Engineer: The target is a RES domain-containing protein: MAIIYQASNFGDADLRVALVERGMADLLVHRVAARGLAHGDALWYSTRHREDASVRVFFVSPGMAQLKIFFVPNQDEAGWQRPRPPAIHLR
The starting design is a 75-residue minibinder: QQQEEEEDQIDTAEMLRLMEQNILSSAGLSRAEQERQLRVFEKNARVLGADDVPAAFVKRIRRRLRAASSSHSHQ

The two are predicted to dock like this:
Amino acid sequence: MAIIYQASNFGDADLRVALVERGMADLLVHRVAARGLAHGDALWYSTRHREDASVRVFFVSPGMAQLKIFFVPNQDEAGWQRPRPPAIHLR
Amino acid sequence: QQQEEEEDQIDTAEMLRLMEQNILSSAGLSRAEQERQLRVFEKNARVLGADDVPAAFVKRIRRRLRAASSSHSHQ
């Protein structure tokens, strides 16, 4: 499950993420309202508790990011737009 | 014993504030790059605000974009 903690600083994060245009995104992300719905890599539940998260993300500019995303309004639009890089773990 | 059933989901307003803060604190970006980031942020924020659209948030981003464009003419 992709349980996301949004870090407030670079040193508290596992993964640097950038918001980009849809056509530039590695992953199209749909936010879900319940932890039990956050299946796979592309359905994200945002937690306020670092200890509950599967990954701690810090939002940065695209030039510094390991993962580029765009949010989508429908679950069926969500998904990888390219093969997942082996070093990226959202679960 | 009460185990806190943690109210653990970060609300949309706080998430958007942190994202906006990151854009505004990005060092070394040219103004054109800042404008691109603000436009991308606006597009993503509209998706995130589908229920309680933070219209004030979108208006704030548009205001910042307008102010950035005005800075192009330093005359």
């Amino acid at each position: 499950m992709a349980i996301i903690y949004q870090a407030s600083n670079f040193g508290d994060a596992d993964l640097r993420v950038a918001l980009v245009e849809r056509g530039m995104a590695d992953l199209l992300v749909h936010r879900v309202a319940a932890r039990g719905l956050a299946h796979g890599d592309a359905l994200w539940y945002s937690t306020r508790h670092r200890e509950d998260a599967s990954v701690r993300v810090f939002f940065v500019s695209p030039g510094m990011a390991q993962l580029k995303i765009f949010f989508v309004p429908n679950q069926d639009e969500a998904g990888w737009q390219r093969p997942r890089p082996p070093a990226i773990h959202l679960r | 014993q009460q185990q806190e059933e943690e109210e653990d989901q970060i609300d949309t307003a706080e998430m958007l504030r942190l994202m906006e803060q990151n854009i505004l604190s990005s060092a070394g970006l040219s103004r054109a790059e800042q404008e691109r980031q603000l436009r991308v942020f606006e597009k993503n924020a509209r998706v995130l605000g589908a229920d309680d659209v933070p219209a004030a948030f979108v208006k704030r981003i548009r205001r910042r974009l307008r102010a950035a464009s005005s800075s192009h003419s330093h005359q």
What does the site look like?

Analyst: The binder's N-terminal loop runs along target Tyr45, Ser46 and Arg48. Its first and second helices cover a largely hydrophobic surface that includes target Leu19, Phe58, Phe59, Phe70 and Phe71. All structures and binding effects here are predicted, not measured.

Engineer: What does Met19Ala do in the binder's first helix?

Analyst: The modelled interaction gets stronger, making this candidate the incumbent. Methionine lies against target Leu19, Phe59 and Phe71, while alanine touches only Phe59. A smaller side chain may let the helix settle more comfortably.

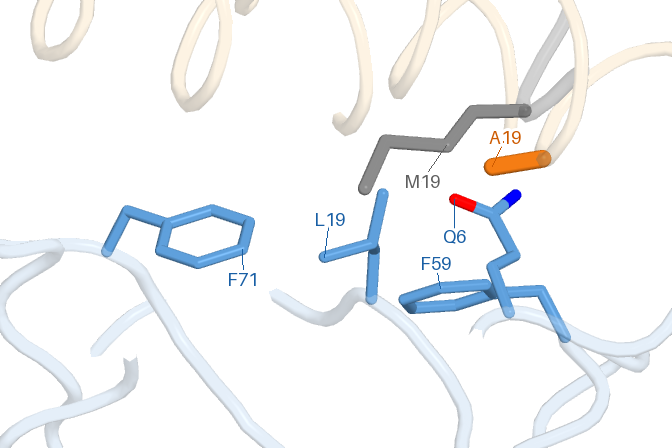
Met19Ala near target Gln6, Leu19, Phe59 and Phe71, with the old side chain gray, the new one orange and target residues blue. Throughout, dashed lines are the polar contacts of just the one model drawn; a bond that most other predictions lack is treated as absent in the text.

Engineer: And Glu33Lys with Phe41Trp, in the second helix?

Analyst: That candidate ranks far worse. Position 33 has no lasting target contact either way. Phenylalanine rests on target Leu19, but tryptophan loses that contact and the binder shifts. The larger ring may fit poorly, though the two effects cannot be separated.

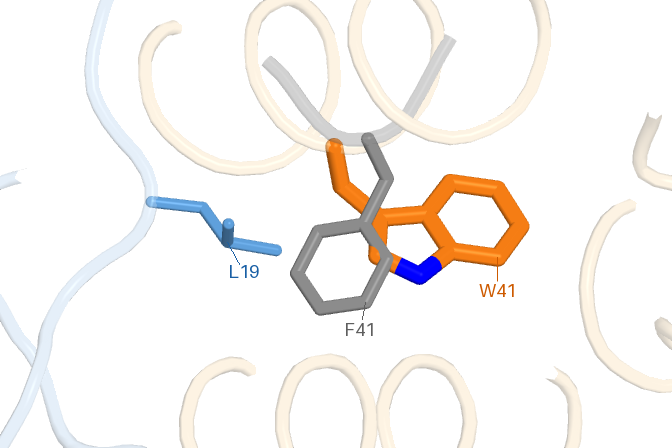
Phe41Trp beside target Leu19.

Engineer: What about Ala19Leu, plus Ala27Val in the loop between the helices?

Analyst: The pair is far inferior by the score. Leucine reaches target Leu19 as well as Phe59, but binder Ile23 loses target Val60. Neither residue at 27 engages the target. Crowding at 19 is plausible, although valine could contribute.

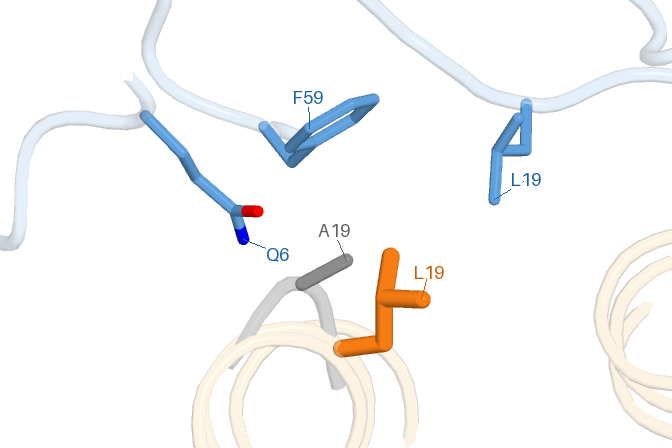
Ala19Leu near target Gln6, Leu19 and Phe59.

Engineer: How does Arg36Lys fare in the second helix?

Analyst: It ranks worse. Both residues are positive, and neither holds a steady target contact. Binder Gln9 loses its packing on target Ser46, but the contacts offer no clear explanation.

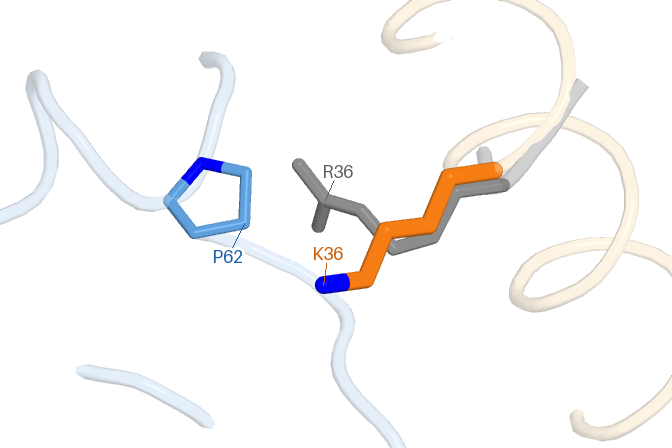
Arg36Lys near target Pro62.

Engineer: What happens with Gln9Leu in the N-terminal loop?

Analyst: The modelled interaction weakens. Glutamine hydrogen-bonds to the backbone of target Val32 and lies against Tyr45 and Ser46. Leucine keeps that packing, adding target Ala33 and a backbone hydrogen bond to Arg48. Its side chain cannot bond to Val32, which probably outweighs those gains.

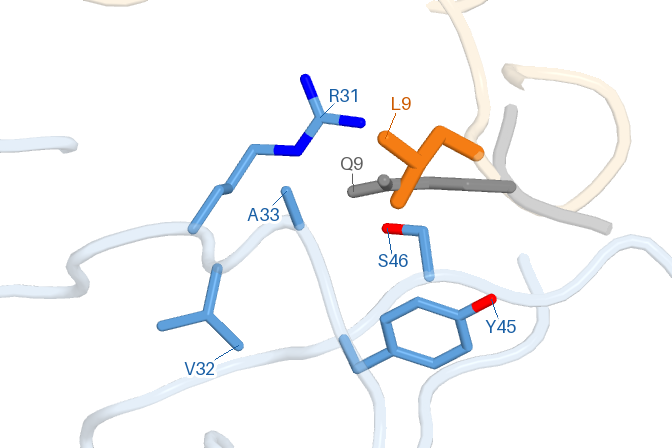
Gln9Leu among target Arg31, Val32, Ala33, Tyr45 and Ser46.

Engineer: And Val47Thr, in the second helix?

Analyst: This is inferior by the score. Valine sits against target Phe70, Phe71, Val72 and Pro73, and threonine loses Phe71. Their shapes are similar, but a hydroxyl may suit this nonpolar patch less well than a methyl.

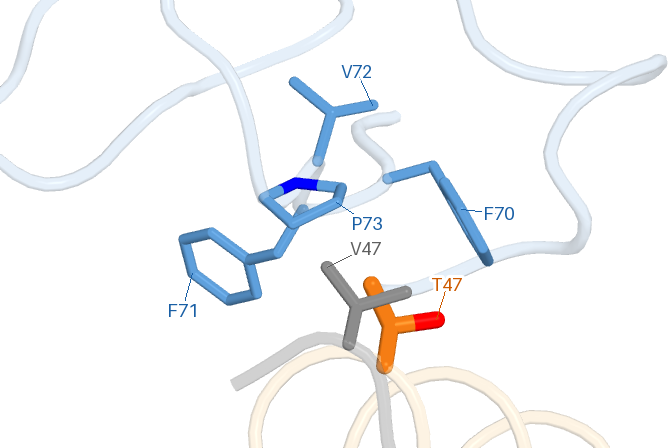
Val47Thr against target Phe70, Phe71, Val72 and Pro73.

Engineer: Suppose Asp8Gly in the loop comes with Lys43Glu in the second helix?

Analyst: The candidate ranks far worse, and cannot be placed reliably on the target. In the incumbent, Asp8 forms a salt bridge with target Arg35 and hydrogen bonds to Thr47 and His49, while Lys43 pairs with target Glu21. Glycine removes the first side chain, and glutamate would bring like charges together at the second. Either could be responsible.

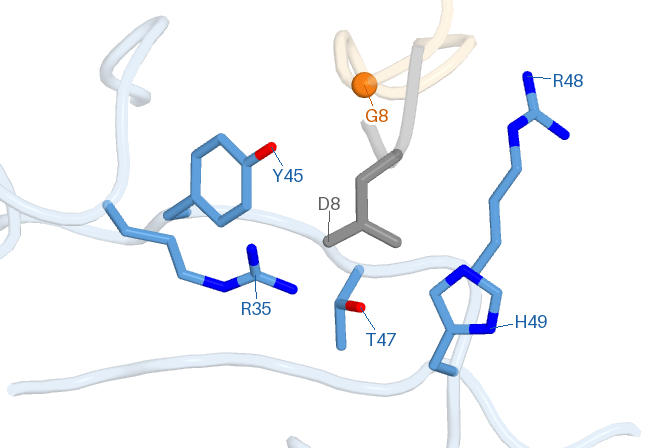
Asp8Gly, overlaid on the earlier design's pose, with target Arg35, Tyr45, Thr47, Arg48 and His49.

Engineer: What does Lys43Ile do by itself?

Analyst: It weakens the modelled interaction. The salt bridge with target Glu21 gives way to packing against Phe70, and binder Asn44 loses target Leu19. The new hydrophobic contact apparently does not repay those losses.

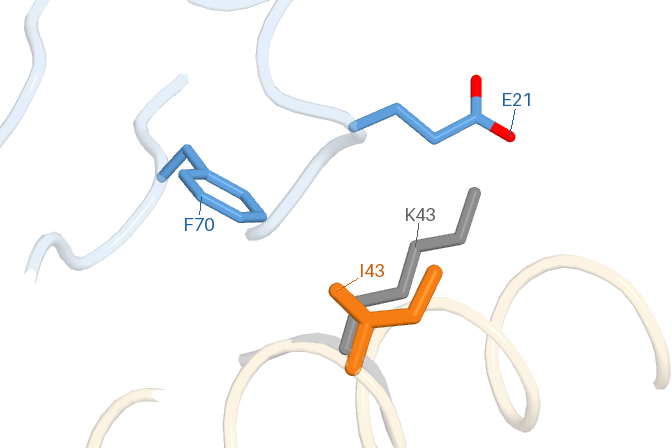
Lys43Ile near target Glu21 and Phe70.

Engineer: How about Ala19Lys?

Analyst: It is far inferior by the score, with no dependable binding position. Alanine rests on target Phe59, where lysine would introduce both length and charge. Together with the methionine and leucine results, this suggests a cramped, nonpolar spot.

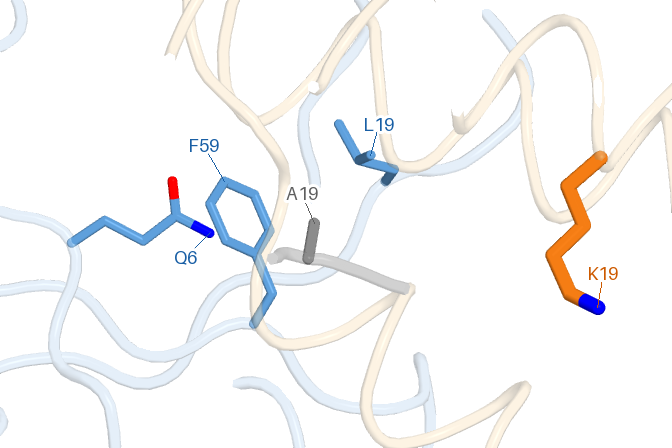
Ala19Lys, overlaid on the earlier design's pose, with target Gln6, Leu19 and Phe59.

Engineer: And Gln9Gly?

Analyst: It ranks worse. Glycine only grazes target Ser46 and Arg48, giving up glutamine's bond to Val32 and its packing on Tyr45. Binder Asp8 also loses its hydrogen bond to target His49, and binder Lys43 its salt bridge. Leucine and glycine both forfeit the Val32 bond, which points to the amide as useful.

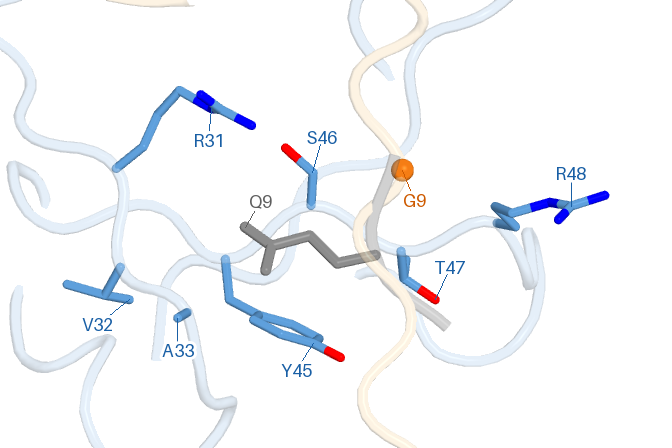
Gln9Gly with target Arg31, Val32, Ala33 and Tyr45 through Arg48.

Engineer: What comes of Asp8Asn?

Analyst: The modelled interaction gets weaker. Asparagine is similar in size but neutral, so the salt bridge with target Arg35 goes, and it only brushes the stretch from Tyr45 to His49. The negative charge seems to help hold this loop, despite the nearby target Asp52.

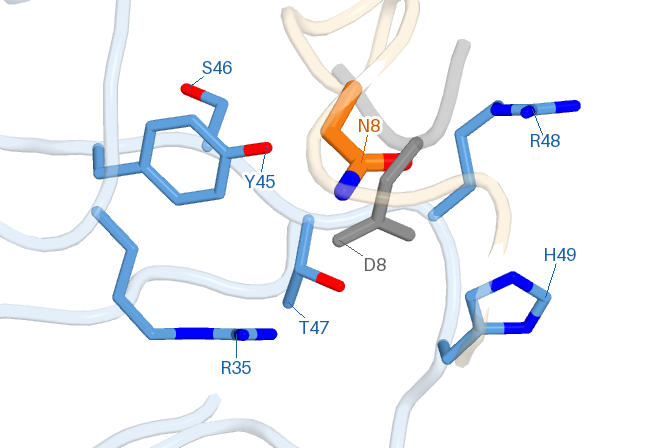
Asp8Asn with target Arg35 and Tyr45 through His49.

Engineer: What about Asn44Gln, in the second helix?

Analyst: This candidate is superior by the score and becomes the incumbent. Glutamine keeps asparagine's hydrogen bond to the backbone of target Phe71 and its packing on Phe70 and Phe71, though not on Leu19. Binder Leu48 gains target Pro73. The extra methylene may let the amide bond while the helix sits more favorably.

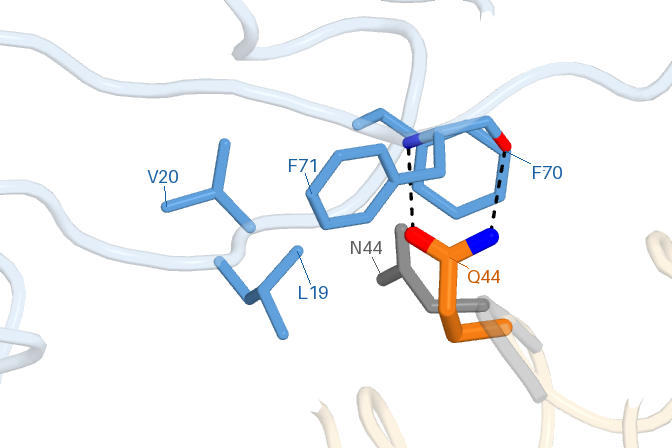
Asn44Gln among target Leu19, Val20, Phe70 and Phe71.

Engineer: How does Val47Thr fare with Gln44 in place?

Analyst: The ranking is essentially unchanged, so the incumbent keeps valine. Here valine touches target Phe70 and Pro73, and threonine only Phe70, while binder Asn22 gains a hydrogen bond to the backbone of target Phe59. Valine now has no Phe71 contact to lose, which may be why the earlier penalty disappears.

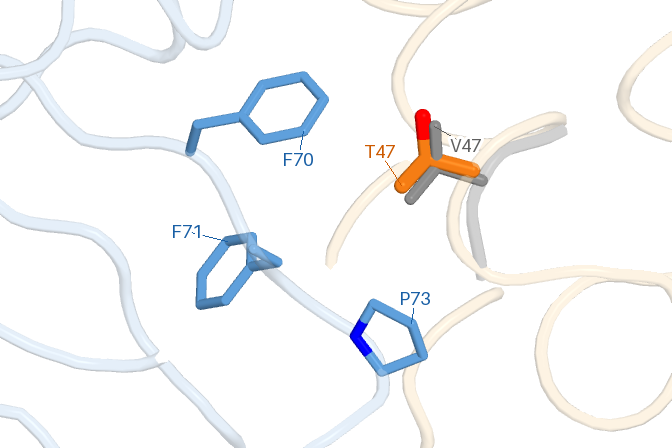
Val47Thr near target Phe70, Phe71 and Pro73.

Engineer: And Glu6Pro with Glu7Tyr, in the N-terminal loop?

Analyst: The modelled interaction strengthens, and both changes join the incumbent. Position 6 has no steady target contact before or after, and tyrosine keeps glutamate's backbone hydrogen bond to target Arg48. No new contact accounts for the gain. A stiffer or less negative loop might help, but neither change can be credited alone.

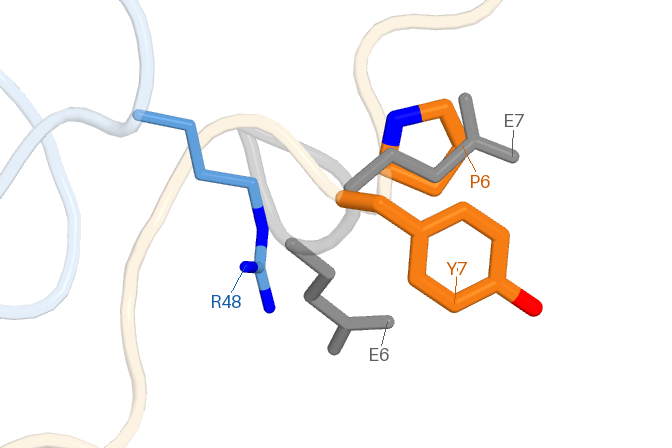
Glu7Tyr and Glu6Pro near target Arg48.

Engineer: What does Thr12Asn do in the first helix?

Analyst: It ranks worse. Both residues hydrogen-bond to target Arg31. Elsewhere, binder Leu48 loses target Val72 and Pro73, while binder Leu18 and Val47 gain target Gln6 and Val72, respectively. Asparagine may make the same bond with a less favorable helix placement.

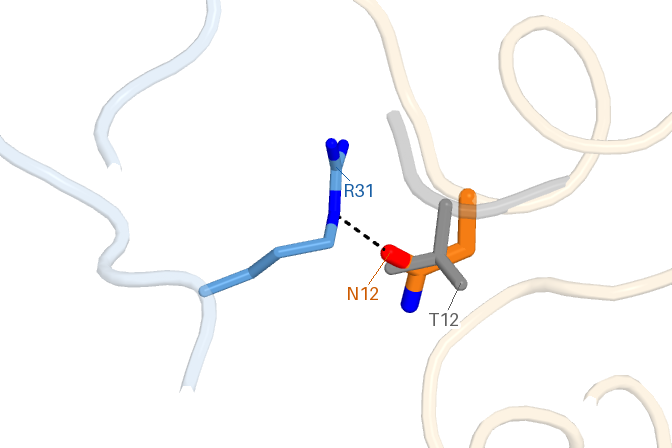
Thr12Asn beside target Arg31.

Engineer: And Thr12Asn together with Asp11Thr, in the adjoining loop?

Analyst: The pair is inferior to the incumbent by the score. Either residue at 11 only skims target Arg31, and the hydrogen bond from 12 persists. Binder Leu48 again loses target Val72 and Pro73, and binder Ile23 loses target Phe59. Threonine at 11 does not rescue the asparagine.

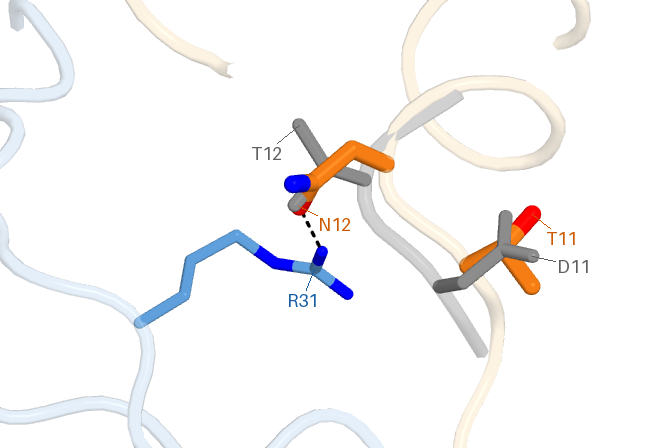
Thr12Asn and Asp11Thr near target Arg31.

Engineer: Which design comes out best overall?

Analyst: The one carrying Glu6Pro, Glu7Tyr, Met19Ala and Asn44Gln. It ranks far better than the start, and its interface is predicted with confidence. Its sequence is: QQQEEPYDQIDTAEMLRLAEQNILSSAGLSRAEQERQLRVFEKQARVLGADDVPAAFVKRIRRRLRAASSSHSHQ

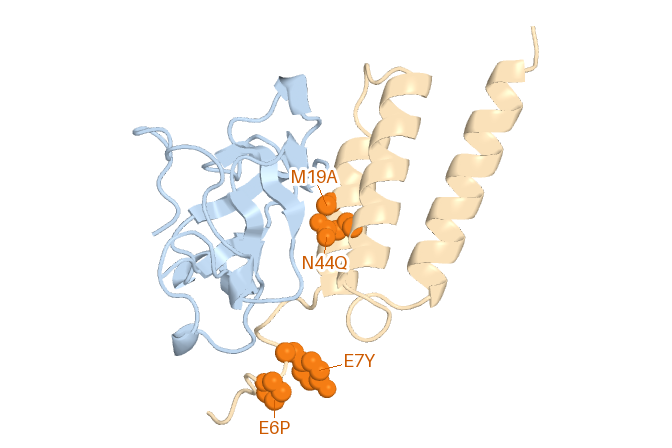
The final complex, with the target pale blue, the binder pale orange and side chains that differ from the start as orange spheres.

Engineer: What does this target want from a binder?

Analyst: The predictions favor a polar loop alongside closely fitting helices. In the loop, they prefer a negative Asp8 facing target Arg35, and the Gln9 amide bonding to the backbone of target Val32. Binder Ile10 pairs backbone to backbone with target Ser46, and Pro6 with Tyr7 is favored as a pair.

In the first helix, they favor threonine at 12 beside target Arg31 and a small alanine at 19 against target Phe59. Binder Glu14 pairs with target Arg48, while Met15 and Ile23 supply packing, though these three are untested.

In the second helix, glutamine at 44 is preferred for bonding to the backbone of target Phe71. Binder Val40, Phe41, Val47 and Leu48 cover the hydrophobic surface, with threonine tolerated at 47 once Gln44 is present. Arg36 and Lys43 outrank their replacements, although neither has a steady target contact in the final model.

The predictions argue against bulk or charge at 19, neutralizing Asp8, and trading the polar side chains at 9 or 43 for hydrophobic ones. Tryptophan at 41 is also suspect, though it appears only alongside another change.